# Mutating a nanobody against a Roadblock/LAMTOR2 domain protein

The target is a Roadblock/LAMTOR2 domain-containing protein from Marinobacter, possibly just one domain of it.

Target sequence: MQATVKQANSNVVDQFSEACQATLDRLLGNNSACVFASVTTLDGRSLAFTAKNDAIRSSRVAALGCSLMSLSEAFSREILQSQCSHNVIATSHGSIITVRLPCKQHQFALSVCVDRSENLAMALRMTLDAAQALADTIDN

Starting nanobody, numbered sequentially along its chain: DVQLQESGGGLVQAGGSLRLSCAASGSISRINGMGWWRQAPGKEREFVARIGRGRITYLADSVKGRFTISIDSAENTLALQMNRLKPEDTAVYYCFANSGVLYWGQGTQVTVSS

Predicted starting complex, target first:
């Protein structure tokens, strides 16, 4: 697992939080199956978060998403000698998909949770499309 | 919990102007952004505008140059100034606020006649 040479900076969160939040608000507004969406740094800080209800805490999602990405990356590199594309947690009540944002200079992750009304393939497409939109906003 | 109440909707001729207002109450200290969505009959909801902390604004391409979003200096009321209105702007306009959870108002009707 590679550590970044540059130390994490709270200005990164301040710099991109509003743009990411605007995109997440649109994602939930456009997709009734979406339960929450969260953009985090890979060290577990929340940049943006939006949810259908108050049962889900952004800090918990950020911490879990960060840990999941780290383990998924380590496993993928150990076994497949390749970077993890995304990870999926599928349950009878819905799915959680986590992907790294395809940003040029930043290491951020997106987690999207959908309820059981959305099939996994559509949830993955929605998540990948949102990740690209977020990366375009951040890089621009 | 956050409660949102829209006002200012109505009937206006094409080319005219309207100003929508949204009053927020309840647990408003955690709001990180507010804005407007709209829904025309038989269509999906459509993003219109958002203003966040620091008053950074985002507008949909279809309304750029015509709509302006702002927050009252007392920060109790969100406003949407709508100029050069077109028939395709006819919709129910919903105020939203994000405090980690998205909250929605009941909506206000805007009708633009040709």
């Amino acid at each position: 697992m590679q550590a970044t040479v540059k130390q994490a900076n709270s200005n990164v969160v301040d710099q991109f939080s509003e743009a990411c939040q605007a995109t997440l608000d649109r994602l939930l507004g456009n997709n009734s199956a979406c339960v929450f969406a969260s953009v985090t740094t890979l060290d577990g800080r929340s940049l943006a978060f939006t949810a259908k209800n108050d049962a889900i805490r952004s800090s918990r999602v950020a911490a879990l998403g960060c840990s999941l990405m780290s383990l998924s990356e380590a496993f993928s590199r150990e076994i497949l000698q390749s970077q993890c594309s995304h990870n999926v947690i599928a349950t009878s009540h819905g799915s959680i998909i986590t992907v790294r944002l395809p940003c040029k200079q930043h290491q951020f992750a997106l987690s999207v949770c959908v309820d059981r009304s959305e099939n996994l393939a559509m949830a993955l497409r929605m998540t990948l499309d949102a990740a690209q939109a977020l990366a375009d906003t951040i890089d621009n | 919990d956050v409660q949102l109440q829209e006002s200012g909707g109505g009937l206006v001729q094409a080319g005219g102007s309207l100003r929508l207002s949204c009053a927020a109450s309840g647990s408003i200290s955690r709001i990180n952004g507010m804005g407007w969505w709209r829904q025309a009959p038989g269509k999906e909801r459509e993003f219109v505008a958002r203003i966040g902390r620091g008053r950074i604004t985002y507008l949909a391409d279809s309304v750029k140059g015509r709509f302006t979003i702002s927050i009252d200096s007392a920060e109790n009321t969100l406003a949407l100034q709508m100029n050069r209105l077109k028939p395709e702007d006819t919709a129910v306009y919903y105020c939203f606020a994000n405090s980690g959870v998205l909250y929605w108002g009941q909506g206000t009707q805007v009708t633009v006649s040709s």

The site combines a helical stretch of the target, Glu18 to Asn30, with a strand, Phe49 to Ala51, and the loop from Lys52 to Asp54. The nanobody's CDR2 meets the early part of the helix, framework residues Trp37 and Phe47 cover its far end, and CDR3 reaches from the helix to the strand and loop. All structures and binding effects here are computed; none is measured.

## Trial 1: Gly100Val

Gly100, in CDR3, makes a main-chain hydrogen bond with the backbone of target Ala51. With Gly100Val, the nanobody is predicted to bind far less strongly. No reliable pose emerges. A branched side chain may crowd this close approach or disfavor a conformation that glycine adopts easily.

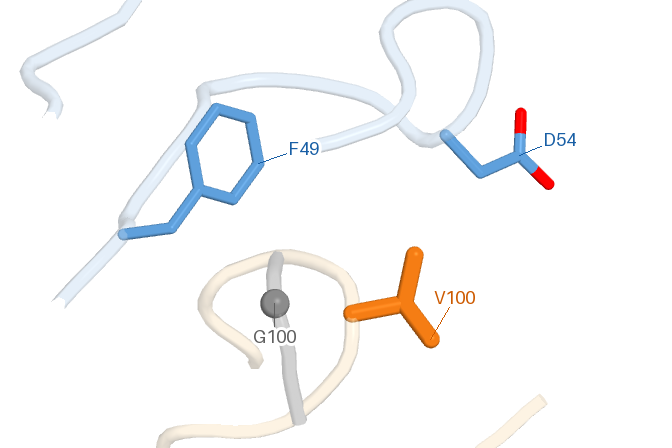
Gly100Val near target Phe49 and Asp54, with the old side chain gray, the new one orange and target residues blue. Each close-up shows one of several predicted models, with close polar atoms joined by dashes; only those that persist from model to model count as bonds in the text.

## Trial 2: Arg50Lys, Gly52Asp, Phe96Asp, Leu102Phe

In CDR2, Arg50 forms salt bridges with target Glu18 and Asp25, and Gly52 grazes Glu18. In CDR3, Phe96 and Leu102 both rest on Asp25. The predicted verdict on binding is much worse, and the complex is no longer well defined. No single mutation can be blamed, but two new carboxylates beside acidic target residues suggest repulsion.

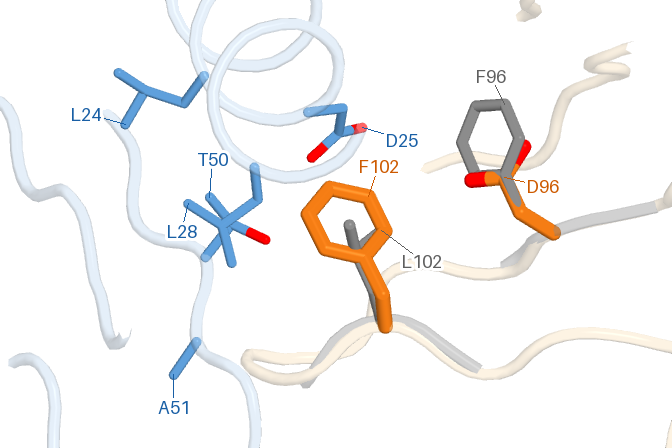
Leu102Phe and Phe96Asp with target Leu24, Asp25, Leu28, Thr50 and Ala51.

## Trial 3: Asn32Ser, Arg50Asp, Arg53Lys, Leu102Asp

Asn32, in CDR1, leans on target Gln21. Arg50 bridges the two helix acids, Arg53 makes a backbone hydrogen bond to Glu18, and Leu102 touches Asp25 and Leu28. Together these mutations sharply reduce predicted binding, leaving no dependable pose. The aspartates are the likeliest culprits, since both bring negative charge toward target Asp25.

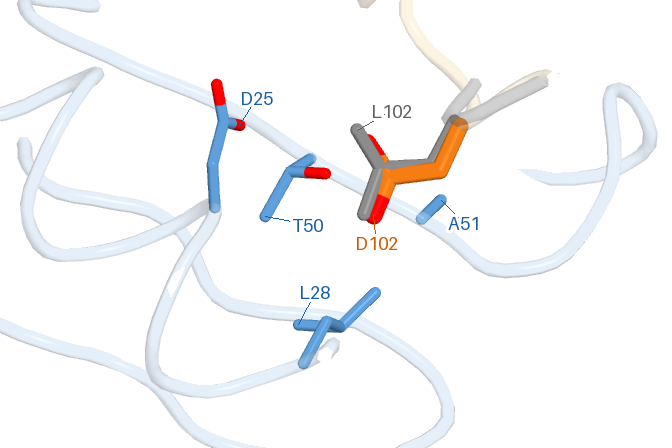
Leu102Asp with target Asp25, Leu28, Thr50 and Ala51.

## Trial 4: Arg50Tyr

Besides its salt bridges, Arg50 lies against target Gln21 and Ala22. If it becomes tyrosine, the nanobody is expected to bind much more weakly. Its placement becomes uncertain, plausibly because a rigid, neutral ring cannot replace a flexible cation between two carboxylates.

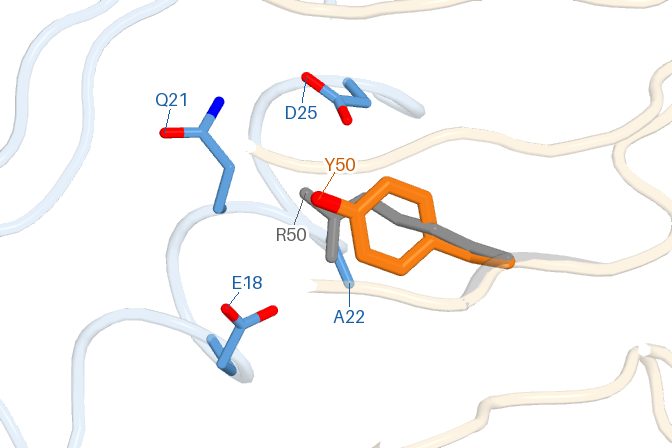
Arg50Tyr with target Glu18, Gln21, Ala22 and Asp25.

## Trial 5: Tyr58Lys

Tyr58, in CDR2, covers target Ala19 and Ala22 and hydrogen-bonds to the Ala19 backbone. For Tyr58Lys the computed verdict is a large loss, with no convincing complex. The two alanines offer a flat, nonpolar patch that probably suits a ring better than a charged chain.

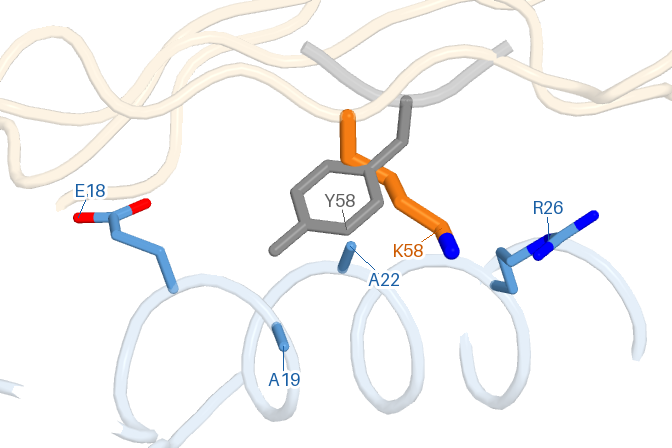
Tyr58Lys with target Glu18, Ala19, Ala22 and Arg26.

## Trial 6: Arg53Lys, Leu102Met

Arg53 holds target Glu18 through a backbone hydrogen bond. Leu102 sits against Asp25 and Leu28 while pairing its backbone with Ala51. This pair of mutations improves predicted binding and is carried forward. Lys53 and Met102 keep the same contacts, so these do not explain the gain. Flexible methionine may fit more comfortably, but either mutation could be responsible.

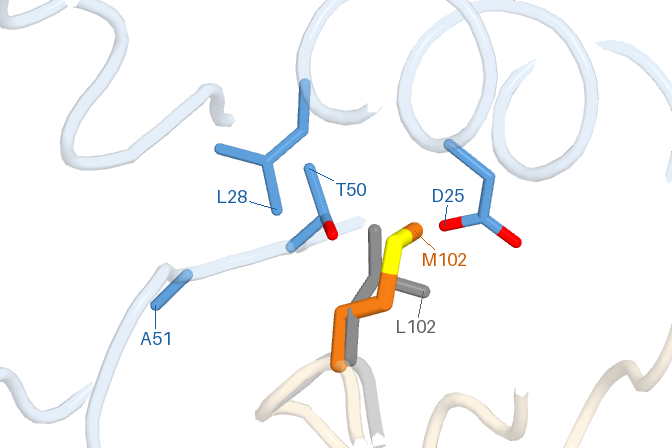
Leu102Met with target Asp25, Leu28, Thr50 and Ala51.

## Trial 7: Phe96Tyr

The ring of Phe96 rests on target Asp25. With tyrosine there, the nanobody is predicted to bind more strongly than the best design so far, and the mutation stays. Tyr96 preserves the packing and adds a hydrogen bond to Asp25. The new hydroxyl is the likely reason, as it gives the carboxylate a polar partner.

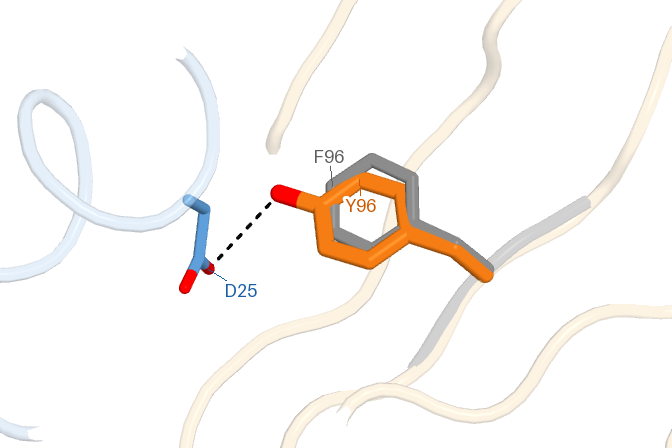
Phe96Tyr beside target Asp25.

## Trial 8: Tyr96His

Tyr96 now both touches and hydrogen-bonds to target Asp25. With histidine, the modelled verdict is markedly worse, and the nanobody finds no settled position. Histidine can donate a hydrogen bond, but its smaller, more polar ring may neither reach as far nor fill the space as well.

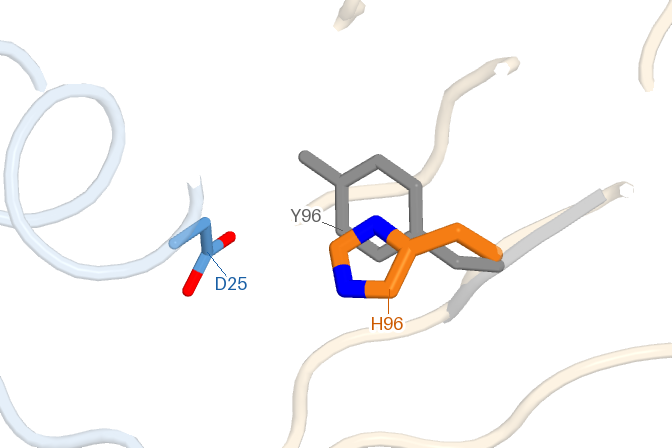
Tyr96His beside target Asp25.

## Trial 9: Lys53Arg, Tyr96Phe, Asn98Arg, Met102Ala

Lys53 bonds to target Glu18 and Tyr96 to Asp25. Asn98, in CDR3, hydrogen-bonds to both Asp25 and Thr50, while Met102 lies on Asp25 and Leu28. The set greatly reduces predicted binding and yields no trustworthy pose. Arg53 and Phe96 were tolerated in the starting design, so suspicion falls on crowding by Arg98 or the packing lost with Ala102.

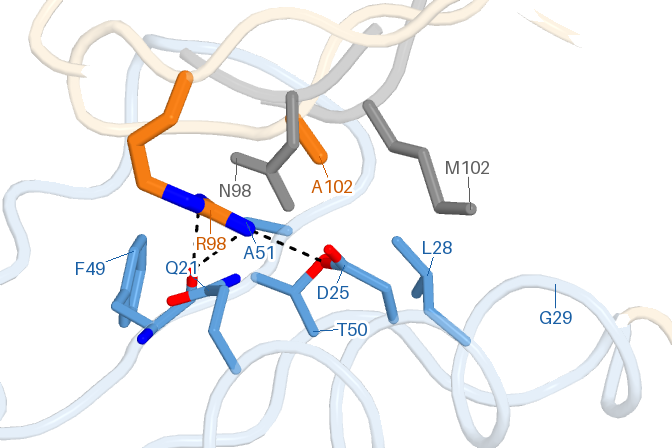
Asn98Arg and Met102Ala among target Gln21, Asp25, Leu28, Thr50 and Ala51.

## Trial 10: Tyr96Trp

Here tryptophan replaces the tyrosine that packs and hydrogen-bonds against target Asp25. The nanobody is expected to bind far less strongly, and its pose is unresolved. The indole is probably too broad, with its donor in the wrong place. Position 96 seems to suit a single six-membered ring.

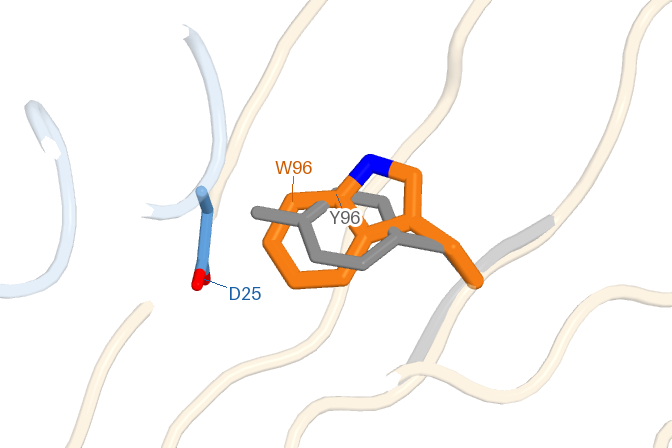
Tyr96Trp beside target Asp25.

## Trial 11: Lys53Arg, Gly54Ser, Ser99Thr, Met102Ala

Lys53 bonds to target Glu18, and Met102 touches Asp25, Leu28 and Ala51. Gly54 in CDR2 and Ser99 in CDR3 have no lasting target contact. The predicted verdict is roughly steady, so the best design so far stands.

Arg53 keeps its bond, Ser54 adds hydrogen bonds to Glu18, and Thr99 still makes no steady contact. Ala102 retains only the backbone bond to Ala51. Binder Trp37 and Phe47 gain hydrogen bonds to target Asn30, while Arg50 loses its salt bridge to Glu18 and Ile56 its packing there. Gains and losses apparently cancel. Since Ala102 is tolerated here, Arg98 looks the stronger suspect in trial 9.

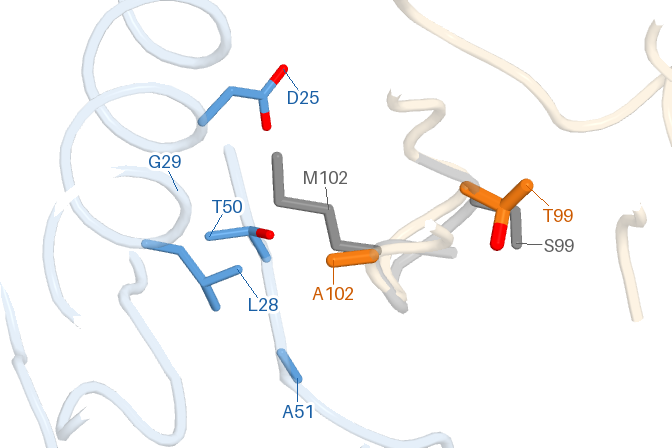
Met102Ala and Ser99Thr with target Asp25, Leu28, Gly29, Thr50 and Ala51.

## Trial 12: Lys53Asn, Asn98Phe, Val101Thr, Met102Leu

Binder Lys53 bonds to target Glu18, and Asn98 links Asp25 with Thr50. Val101 rests on the target's Asn53 and Asp54, and Met102 on Asp25 and Leu28. These mutations cut predicted binding severely, with no credible pose. Phe98 is a plausible cause, being bulky and unable to make side-chain hydrogen bonds, although it is not tested alone.

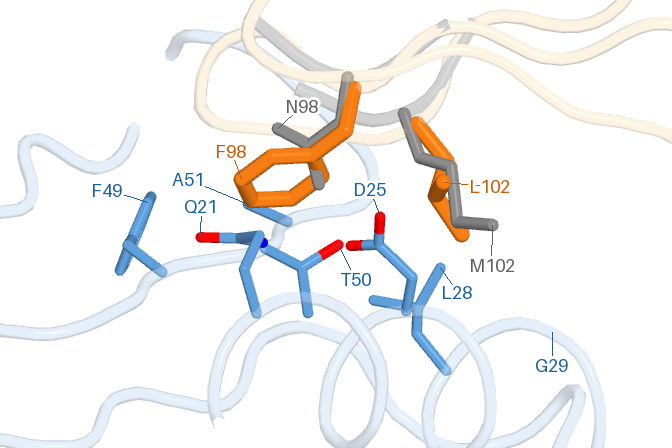
Asn98Phe and Met102Leu among target Gln21, Asp25, Leu28, Thr50 and Ala51.

## Trial 13: Ile28Thr, Gly54Glu, Arg55Gly, Asn98Gln

Binder Ile28 in CDR1, and Gly54 and Arg55 in CDR2, make no persistent target contacts. Asn98 hydrogen-bonds to target Asp25 and Thr50. With all four mutated, the nanobody is predicted to bind more strongly, and this becomes the best design so far.

Gln98 keeps both hydrogen bonds and also reaches target Gln21. Glu54 and Ile56 gain backbone hydrogen bonds to Glu18, though Glu54 brings a like charge close to it. Gly55 only brushes Glu18, and Thr28 makes no steady contact. Meanwhile the Arg50 salt bridge to Glu18, the Asn32 packing on Gln21 and the Met102 bond to Ala51 are lost. The longer amide or an adjusted CDR2 could account for the gain; the trial cannot separate them.

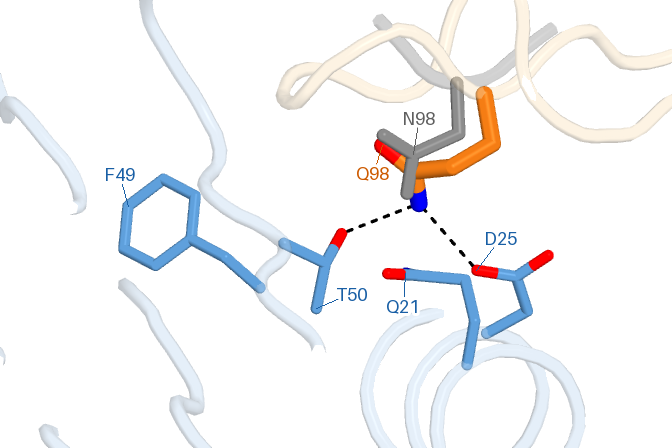
Asn98Gln with target Gln21, Asp25, Phe49 and Thr50.

## Trial 14: Asn32Tyr

Asn32 now makes only glancing contact with target Gln21. For Asn32Tyr the computed verdict is much worse, and no clear pose survives. So slight a contact hardly explains the drop; more likely there is no room for a large ring.

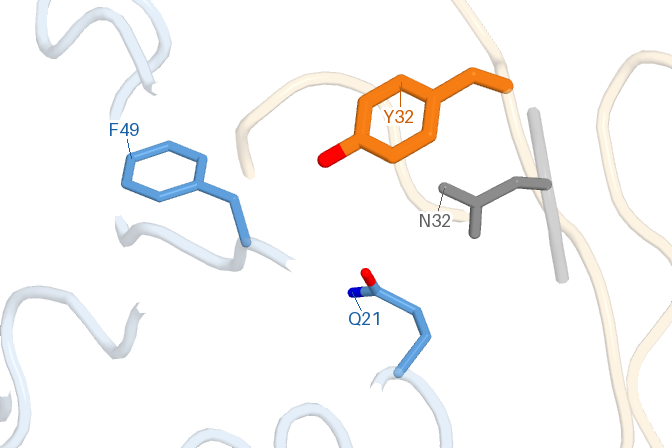
Asn32Tyr near target Gln21 and Phe49.

## Trial 15: Ile56Pro, Gln98Asn, Val101Thr, Met102Trp

Ile56 packs on target Glu18 and makes a backbone hydrogen bond to it. Gln98 spans Gln21, Asp25 and Thr50, Val101 touches the target loop, and Met102 covers Asp25 and Leu28. The combination strongly reduces predicted binding, and the model cannot place the nanobody reliably. Proline lacks a backbone NH and tryptophan may be too large, so either could contribute.

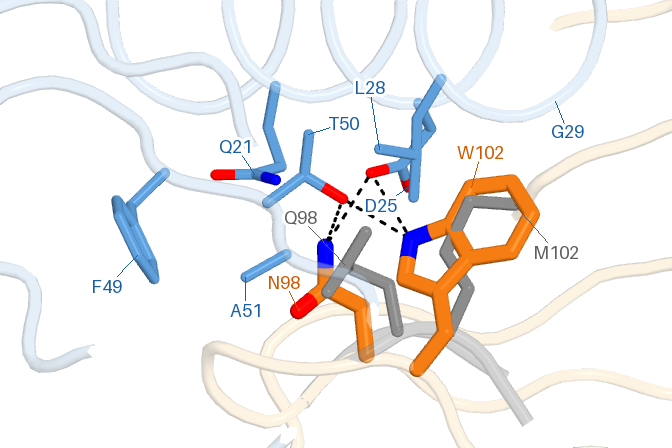
Met102Trp and Gln98Asn among target Gln21, Asp25, Leu28, Thr50 and Ala51.

## Trial 16: Arg50Lys, Tyr58Ile

Arg50 lies along target Gln21 and Ala22 and forms a salt bridge with Asp25, while Tyr58 covers Ala19 and Ala22. With both replaced, the nanobody is expected to bind far more weakly, without a well-defined complex. Keeping charge and hydrophobicity seems insufficient. The flat guanidinium, the aromatic ring or both may be needed.

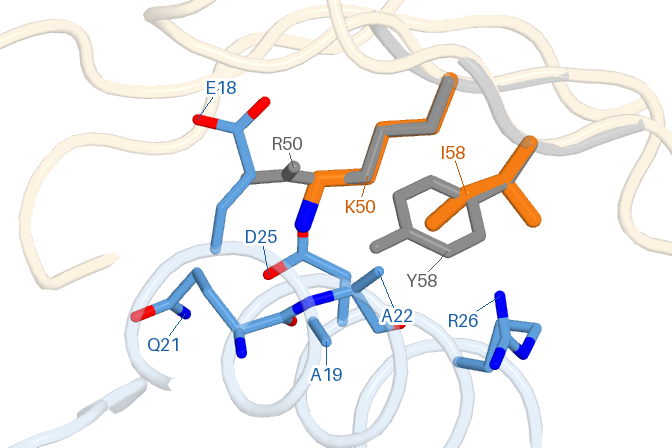
Arg50Lys and Tyr58Ile with target Glu18, Ala19, Gln21, Ala22, Asp25 and Arg26.

## Trial 17: Glu54Gly, Tyr96Phe

Glu54 makes a backbone hydrogen bond to target Glu18 despite their like charges, and Tyr96 hydrogen-bonds to Asp25. The predicted verdict on reverting both is a large loss, with no reliable pose. Losing the hydroxyl fits trial 7, and glycine next to Gly55 may loosen CDR2. Both residues were tolerated in the starting design, however, so the contacts do not explain the size of the drop.

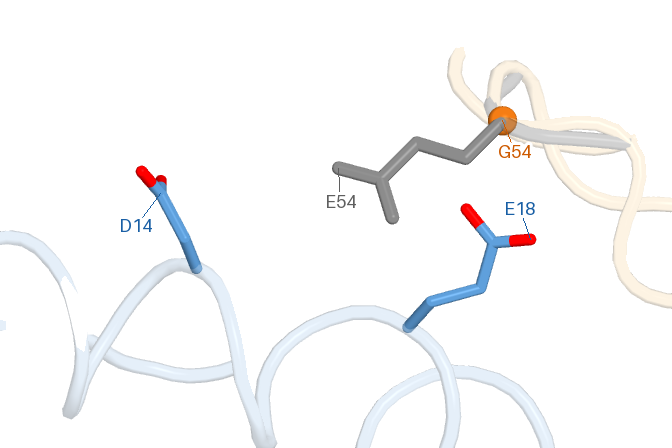
Glu54Gly near target Asp14 and Glu18.

## The final design and what the target favors

The best design overall comes from trial 13. It carries Ile28Thr, Arg53Lys, Gly54Glu, Arg55Gly, Phe96Tyr, Asn98Gln and Leu102Met. It is predicted to bind far better than the start, and its interface is modelled with confidence.

Final sequence: DVQLQESGGGLVQAGGSLRLSCAASGSTSRINGMGWWRQAPGKEREFVARIGKEGITYLADSVKGRFTISIDSAENTLALQMNRLKPEDTAVYYCYAQSGVMYWGQGTQVTVSS

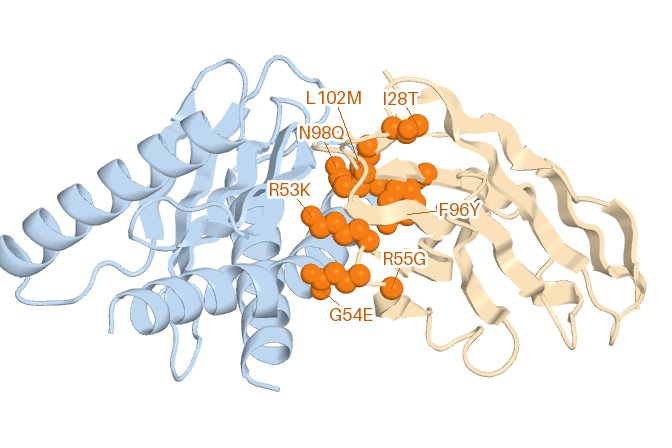
The whole final complex, with the target pale blue, the binder pale orange and side chains that differ from the start as orange spheres.

The predictions favor a binder organized around target Asp25. Arginine at binder position 50 supplies the salt bridge, and tyrosine at 96 packs and donates a hydrogen bond. An amide at 98, glutamine in the best design, links Asp25 to Thr50. Methionine at 102 suits the surface of Asp25 and Leu28, though alanine is tolerated in one combination.

Around that core, the predictions favor the binder's Tyr58 ring over target Ala19 and Ala22, backbone hydrogen bonds from CDR2 to Glu18, and glycine at 100 against Ala51. Binder Trp37 and Phe47 cover the helix end, but neither is varied.

The predictions argue against replacing binder Arg50, Tyr58 or Gly100, against histidine or tryptophan at 96, and against a large ring at 32. Less certainly, since the evidence comes from combined mutations, they disfavor acids facing target Asp25, proline at 56, and bulky side chains at 98 or 102.